Researcher: The target is primosomal replication protein N from Betaproteobacteria: MDTNRLTLTGVVAELEALRYTPAGVPLVGLRIRHESQQIEAGAARRVNVEMAAVAIGEMAQRISALPSGSRISVEGFLARKSQQSYQIVLHICSLKTV

The starting nanobody is: QVQLVESGGGSVQAGGSLRLSCAASGKTSSLAIVGWFRQAPGKEREGVAALDLDDGSTYYADSVKGRFTVSLDNAKNTVYLQMNSLKPEDTALYYCAAANRWFFSWDAASKYDYWGQGTQVTVSA

Here is the predicted structure of the unmutated complex.
């Protein structure tokens, strides 16, 4: 069985307005800006990434209430934006403010 | 670095059809989404339709769903808005807009980076 779990800490760099799917499920898109120093092949490197993310349901309501610029720790899974896209989106399943 | 020019507006009687064009020029390979917006006198600008250039997904406001169709001609770098079964309520200045990144809120005008100057659509009863 393959695993698909990503944990990321960063700042809410962009937060879209809460919206609803045709089925009435809350949805919110956001971008999380992450900065860290990592060890790769024995060498330190600075990492900067802005991750596209989405939340649905109760998580969307919680995310939509965050002030812009909030620092958060999230866990979720990676999926393609759509079946026909190679762009990747983090689907947030858990959230902690830090 | 992207310029958008709308065309195809005009006057038509209710029940008629028009096709709007949005011709894009400049660094168009960087575009991720194109949207159509409209603003009637005394009203707020509203999203009408959008096309995701990555996967071809289309989005429509409930008020135009089933009547309007957005499409792309890659060879001409042009996005079309086919408007059928037009109503007097569709009278507005129509804008084409685009952005370099996709976002879930396709109808949020503030997310779009590039804007055309607009083309007038007038639908008489």
């Amino acid at each position: 069985m393959d695993t698909n779990r990503l944990t990321l800490t960063g700042v809410v760099a962009e937060l879209e307005a809460l919206r609803y799917t045709p089925a009435g499920v809350p949805l919110v898109g956001l971008r999380i800006r992450h900065e860290s120093q990592q060890i790769e092949a024995g060498a330190a490197r600075r990492v900067n990434v802005e991750m596209a993310a989405v939340a649905i349901g109760e998580m969307a309501q919680r995310i939509s209430a965050l002030p812009s610029g909030s620092r958060i720790s999230v866990e979720g899974f990676l999926a393609r934006k759509s079946q026909q896209s190679y762009q990747i989106v983090l689907h947030i399943c858990s959230l902690k403010t830090v | 670095q992207v310029q958008l020019v709308e065309s195809g507006g005009g006057s038509v009687q209710a029940g008629g059809s028009l096709r709007l064009s949005c011709a894009a020029s400049g660094k168009t390979s960087s575009l991720a989404i194109v949207g159509w917006f409209r603003q009637a006198p005394g009203k707020e600008r509203e999203g009408v339709a959008a096309l995701d250039l990555d996967d071809g997904s289309t989005y429509y406001a409930d008020s135009v769903k089933g009547r309007f169709t957005v499409s792309l001609d890659n060879a001409k770098n042009t996005v079309y808005l086919q408007m059928n079964s037009l109503k007097p309520e569709d009278t507005a200045l129509y804008y084409c807009a685009a952005a370099n990144r996709w976002f879930f809120s396709w109808d949020a005008a503030s997310k779009y980076d590039y804007w055309g100057q607009g083309t007038q659509v007038t639908v008489s009863a």

How does it sit?

Modeller: The structures and outcomes here are all computed, not measured, and numbering runs sequentially along each chain. In CDR2, binder Asp52 and Asp54 form salt bridges with target Lys81, while Asp55 hydrogen-bonds to target Ser82. In CDR3, binder Arg101 and Lys111 pair with target Glu14. Binder Trp102 and Phe104 make backbone hydrogen bonds and lie against the target's strands, and binder Ser105 hydrogen-bonds to target Glu16.

Researcher: What does D52Y+D54Y+D55K do in CDR2?

Modeller: It is computed to be strongly unfavorable, with no reliable pose. The aspartates that paired with target Lys81 are gone and a positive charge arrives nearby, which probably spoils the electrostatic match.

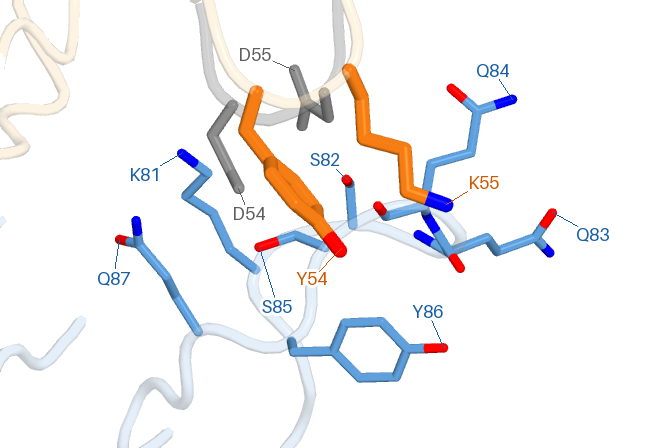
D54Y and D55K near target Lys81, Ser82 and Gln87, with old side chains gray, new ones orange and target residues blue. Each close-up shows one of several predicted models, with close polar atoms joined by dashes; some don't hold up in repeat predictions, and the text doesn't count them.

Researcher: And R101V+F103K+S105A+K111Y, in CDR3?

Modeller: This mutant comes out far behind in the prediction, and its placement is uncertain. Valine and tyrosine cannot replace the salt bridges to target Glu14, and alanine lacks the hydroxyl that reached target Glu16.

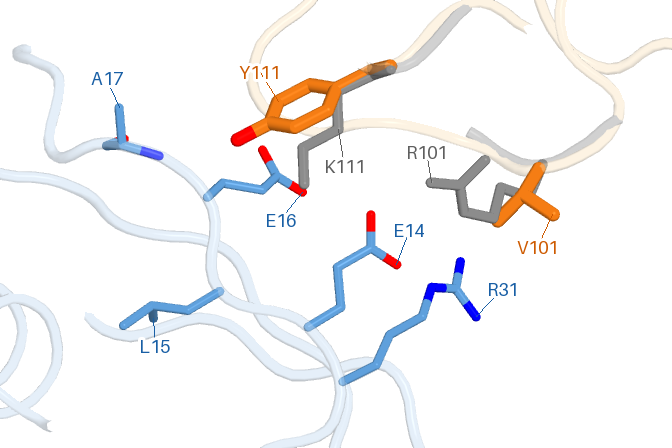
K111Y and R101V near target Glu14, Glu16 and Arg31.

Researcher: What about D54N+S105Y?

Modeller: Also computed to be very unfavorable, without a dependable pose. Asparagine removes a charge facing target Lys81, and tyrosine may be too bulky where serine sat against target Glu16.

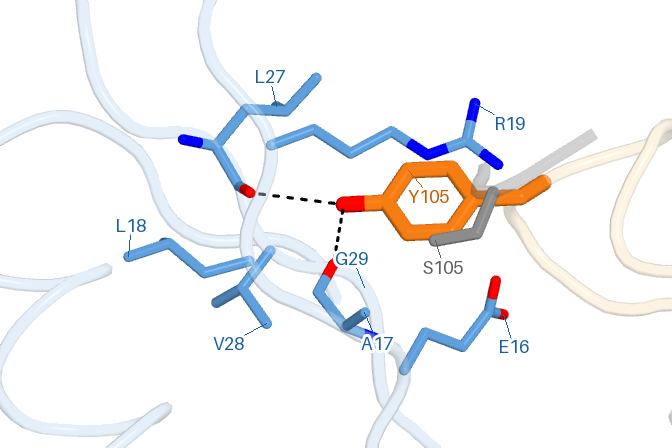
S105Y near target Glu16, Ala17 and Arg19.

Researcher: How does F103Y+S105N+K111R fare?

Modeller: It falls far behind in the prediction, with no convincing placement. The old contacts don't explain that: binder Phe103 only grazed target Glu16, position 105 stays polar and position 111 stays positive.

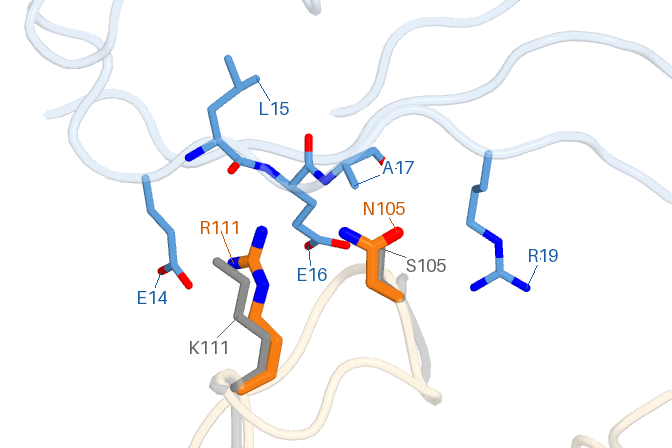
K111R and S105N near target Glu14, Glu16 and Arg19.

Researcher: And F104Y+S105N+K111R?

Modeller: That is computed to be favorable and becomes the best design so far. Binder Tyr104 keeps phenylalanine's backbone bonds and its packing on target Glu16, Leu27, Gly29 and Val54. Binder Asn105 gives up serine's side-chain bond to target Glu16 but reaches Arg19 and the Ala17 backbone. Binder Arg111 keeps the salt bridge to target Glu14 and adds a hydrogen bond to the Leu15 backbone. The wider network may help, but the previous mutant shared S105N+K111R, so the placement of the tyrosine also matters.

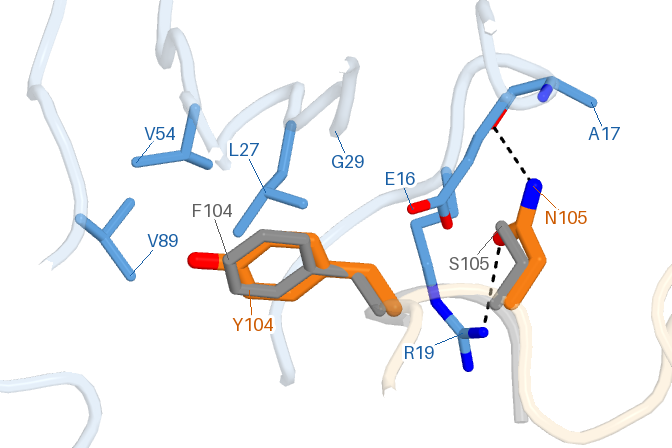
F104Y and S105N near target Ala17, Arg19, Leu27 and Val54.

Researcher: From there, D52N+D54E+Y104M?

Modeller: The combination is computed to be highly unfavorable, leaving the pose unresolved. One acid facing target Lys81 is neutralized, the other lengthened, and flexible methionine replaces the ring on target Leu27 and Val54. Any of these could be responsible.

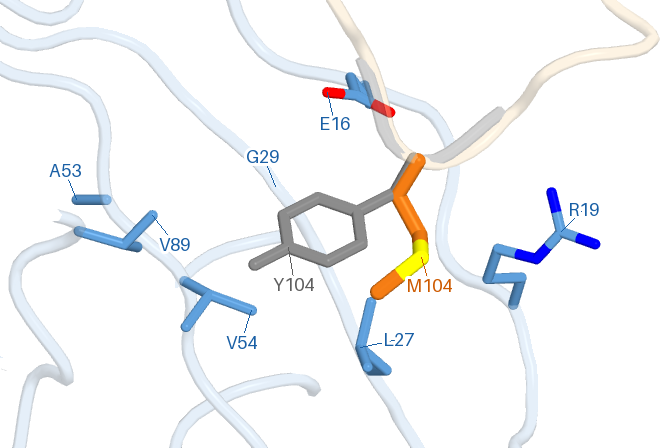
Y104M near target Leu27, Gly29 and Val54.

Researcher: What happens with L31F+A108E?

Modeller: It comes out ahead in the prediction, and both mutations carry forward. Binder position 31, in CDR1, has no steady target contact before or after, and Glu108 in CDR3 only brushes target Ala17. Binder Asp54 even loses its packing on target Lys81, so the contacts leave the gain unexplained.

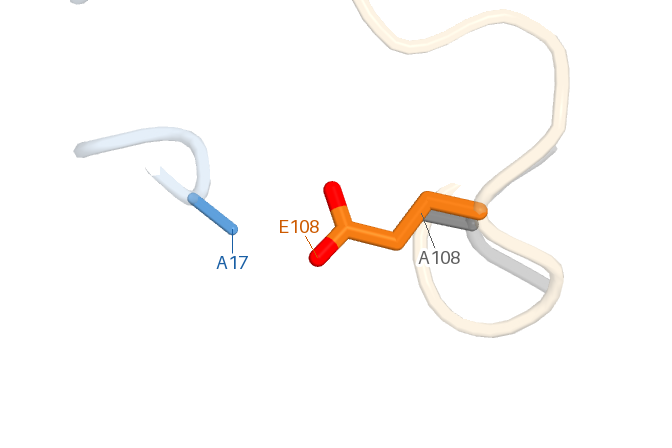
A108E near target Ala17.

Researcher: And R101K+F103Y?

Modeller: This pair is computed to be strongly unfavorable, with no trustworthy pose. Lysine keeps the charge that paired with target Glu14, and tyrosine only adds a hydroxyl to a ring that hardly touched the target. The contacts offer no clear cause.

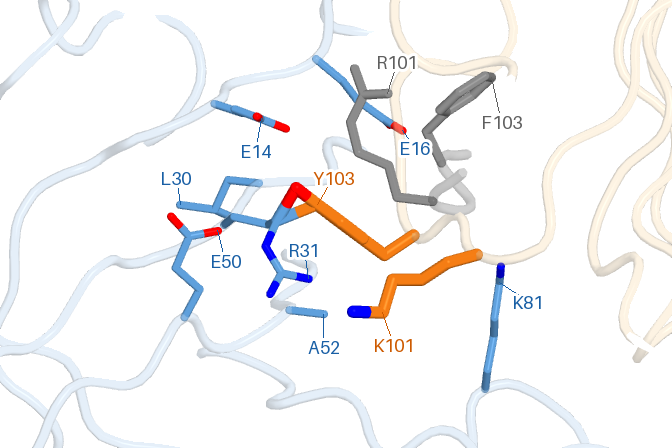
F103Y and R101K near target Glu14, Glu16 and Glu50.

Researcher: What of D54Q+D55E+Y104F+R111Y?

Modeller: It comes out far behind in the prediction and finds no clear placement. Glutamine cannot form a salt bridge with target Lys81, nor tyrosine with target Glu14, so charge pairing probably suffers in both loops.

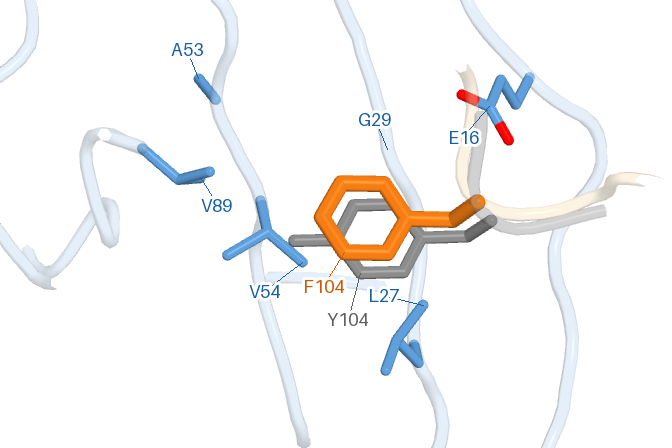
Y104F near target Glu16, Leu27 and Val54.

Researcher: How about Y104F+N105S+D107P+E108A?

Modeller: Again the prediction puts it far behind, with the pose in doubt. Binder Asp107 had a salt bridge with target Arg19, and Asn105 hydrogen-bonded to that same arginine. Proline removes the charge and may distort the loop, while the other mutations restore starting residues.

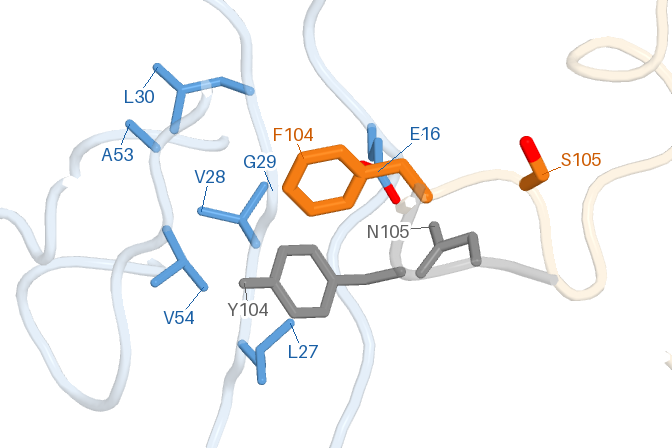
Y104F and N105S near target Glu16, Leu27 and Val54.

Researcher: And I33Y+R101K?

Modeller: It comes out about level in the prediction and is not kept. Binder Lys101 retains the salt bridge to target Glu14, adds one to Glu50 and packs on Arg31. Binder Asn105 loses its hydrogen bond to target Arg19, perhaps offsetting that. Position 33, in CDR1, makes no steady contact either way.

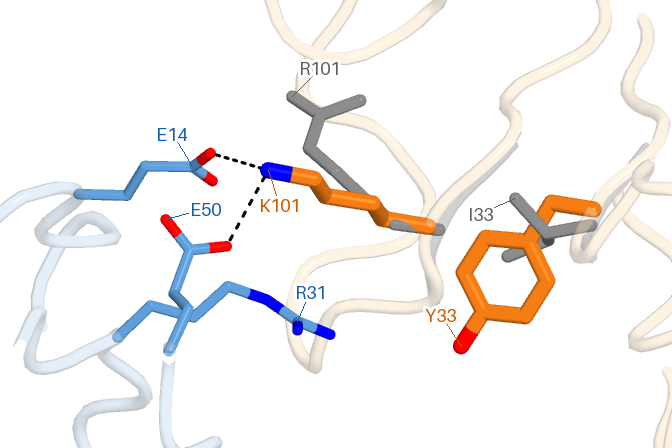
R101K and I33Y, with target Glu14, Arg31 and Glu50.

Researcher: What does Y104V+W106L+D107S do?

Modeller: It is computed to be very unfavorable, and the binder shifts. Val104 loses tyrosine's backbone bonds and its packing on target Leu27 and Val54, settling near target Glu14 and Arg31. Binder Leu106 packs on target Arg19, which tryptophan only skimmed, but Ser107 loses the salt bridge there. CDR2 rearranges its contacts too. The ring and the acid may have helped hold the loop in register.

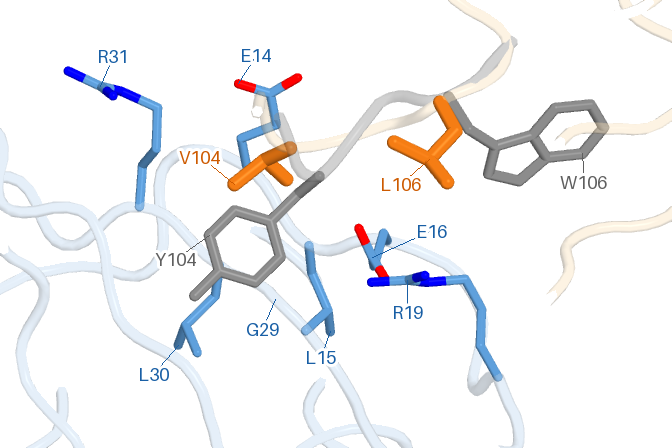
Y104V and W106L near target Glu14, Arg19 and Arg31.

Researcher: And I33Y+L53P+R101K+F103Y?

Modeller: This mutant comes out ahead in the prediction and is now the best design so far. Binder Lys101 pairs with target Glu14 and Glu50, though it lies near the like-charged Arg33. Where phenylalanine hardly touched, binder Tyr103 hydrogen-bonds to target Glu14 and packs on Glu14 and Glu16. Binder Tyr104 gains packing on target Val89, while Asn105 loses its hydrogen bond to target Arg19. Binder positions 33 and 53 make no steady contact before or after. Yet R101K+F103Y alone fell far behind, so Tyr33, Pro53 or both may help indirectly, perhaps by shaping the loops.

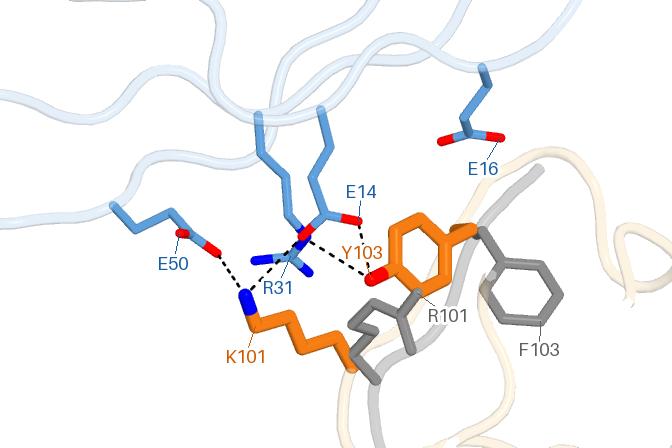
R101K and F103Y near target Glu14, Glu16, Arg31 and Glu50.

Researcher: On that design, K101R+Y104F+N105S?

Modeller: It is computed to be strongly unfavorable, with no settled pose. Binder Lys101's pairing with target Glu50 and Asn105's bond to the target Ala17 backbone may be lost. All the incoming residues were in the starting design, so their value appears to depend on their neighbors.

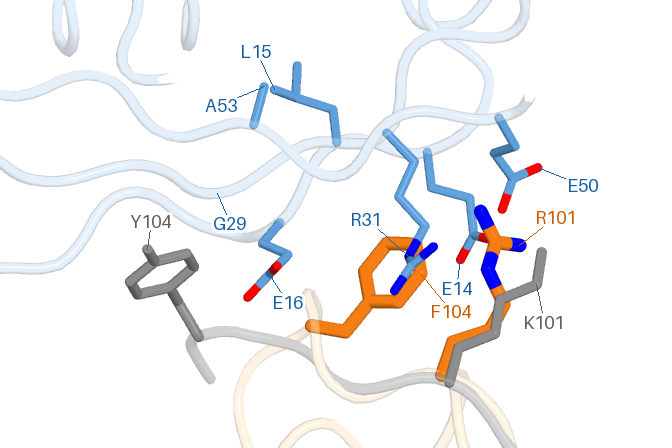
Y104F and K101R near target Glu14, Glu16 and Glu50.

Researcher: What about D54S+W102I+R111I?

Modeller: In the prediction it comes out far behind and cannot be placed reliably. It removes charges paired with target Lys81 and Glu14, and isoleucine probably cannot match tryptophan's broad surface against Lys81.

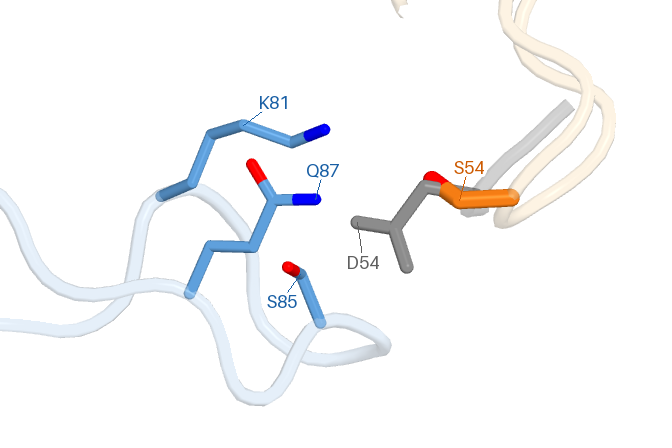
D54S near target Lys81, Ser85 and Gln87.

Researcher: And W102Y+Y103S+Y104N+N105T?

Modeller: That is computed to be highly unfavorable, its pose uncertain. The aromatic core of CDR3 shrinks, likely sacrificing packing on target Glu14, Leu27, Val54 and Val89. Backbone hydrogen bonds remain chemically possible but may need those rings to position them.

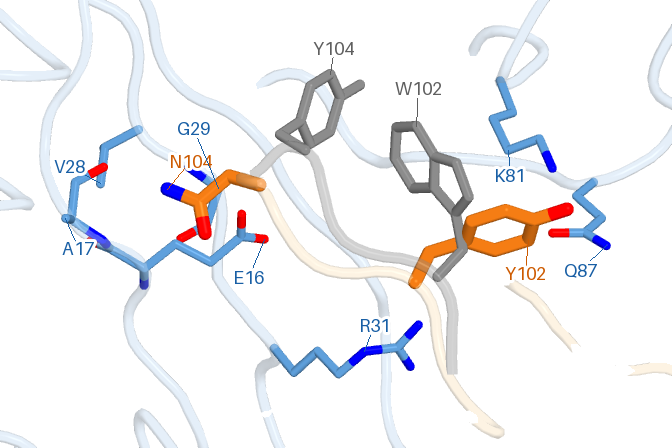
Y104N and W102Y near target Gly29, Arg31 and Lys81.

Researcher: How does Y103F+Y104F+N105S+R111K do?

Modeller: It trails far behind in the prediction, without a credible pose. These returns to starting residues remove the groups that hydrogen-bonded to target Glu14 and the Ala17 and Leu15 backbones. Small polar losses may add up.

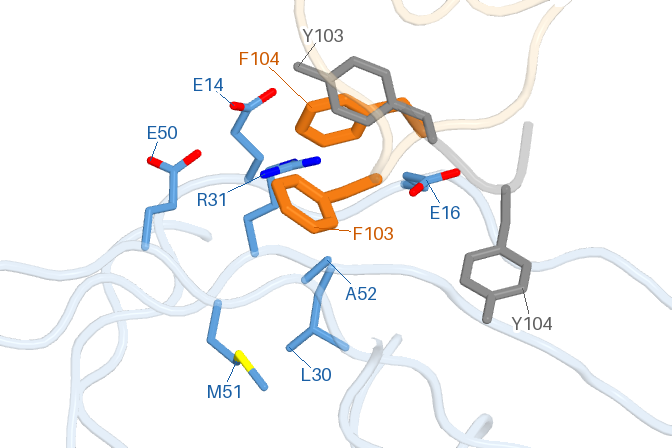
Y103F and Y104F near target Glu14, Glu16 and Arg31.

Researcher: And Y104D+D107N?

Modeller: This is computed to be very unfavorable, and no placement is convincing. Aspartate probably suits neither the hydrophobic patch at target Leu27 and Val54 nor the nearby Glu16, and asparagine gives up the salt bridge to target Arg19.

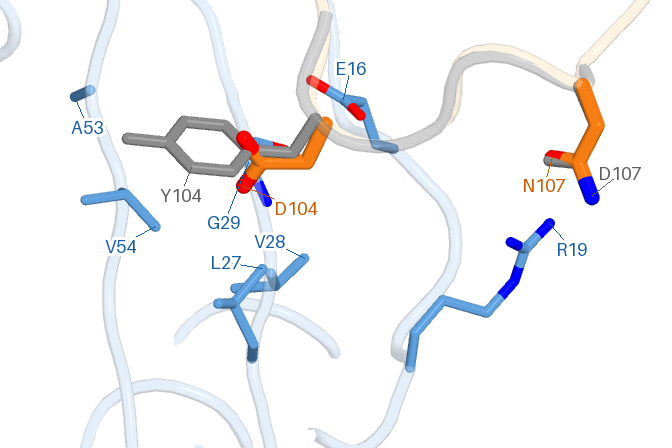
Y104D and D107N near target Arg19, Leu27 and Val54.

Researcher: Which design is best overall?

Modeller: The one carrying L31F+I33Y+L53P+R101K+F103Y+F104Y+S105N+A108E+K111R. It comes out far ahead of the start in the prediction, with a confidently modelled interface.

Its sequence is: QVQLVESGGGSVQAGGSLRLSCAASGKTSSFAYVGWFRQAPGKEREGVAALDPDDGSTYYADSVKGRFTVSLDNAKNTVYLQMNSLKPEDTALYYCAAANKWYYNWDEASRYDYWGQGTQVTVSA

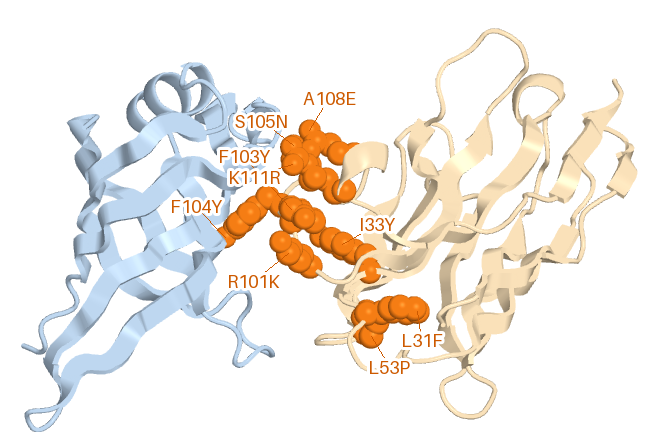
The final complex, target pale blue and binder pale orange, with side chains that differ from the start as orange spheres.

Researcher: So what does this target want from a binder?

Modeller: The predictions favor matched charges around an aromatic core. Keep aspartates at binder 52 and 54 for target Lys81, and at 107 for target Arg19. Keep Lys101 and Arg111 facing target Glu14, with the lysine also reaching Glu50. Between them, the favored CDR3 has Trp102 against target Lys81, Tyr103 on target Glu14 and Glu16, and Tyr104 over the target's Leu27, Val54 and Val89. A compact polar residue at 105, here asparagine, bonds to the target backbone.

The predictions disfavor mutants that neutralize those charges or replace the rings at 102 and 104 with smaller or charged side chains. Every mutant combined several mutations, so these preferences are inferences. Even conservative swaps depend on context, including binder positions that make no steady contact with the target.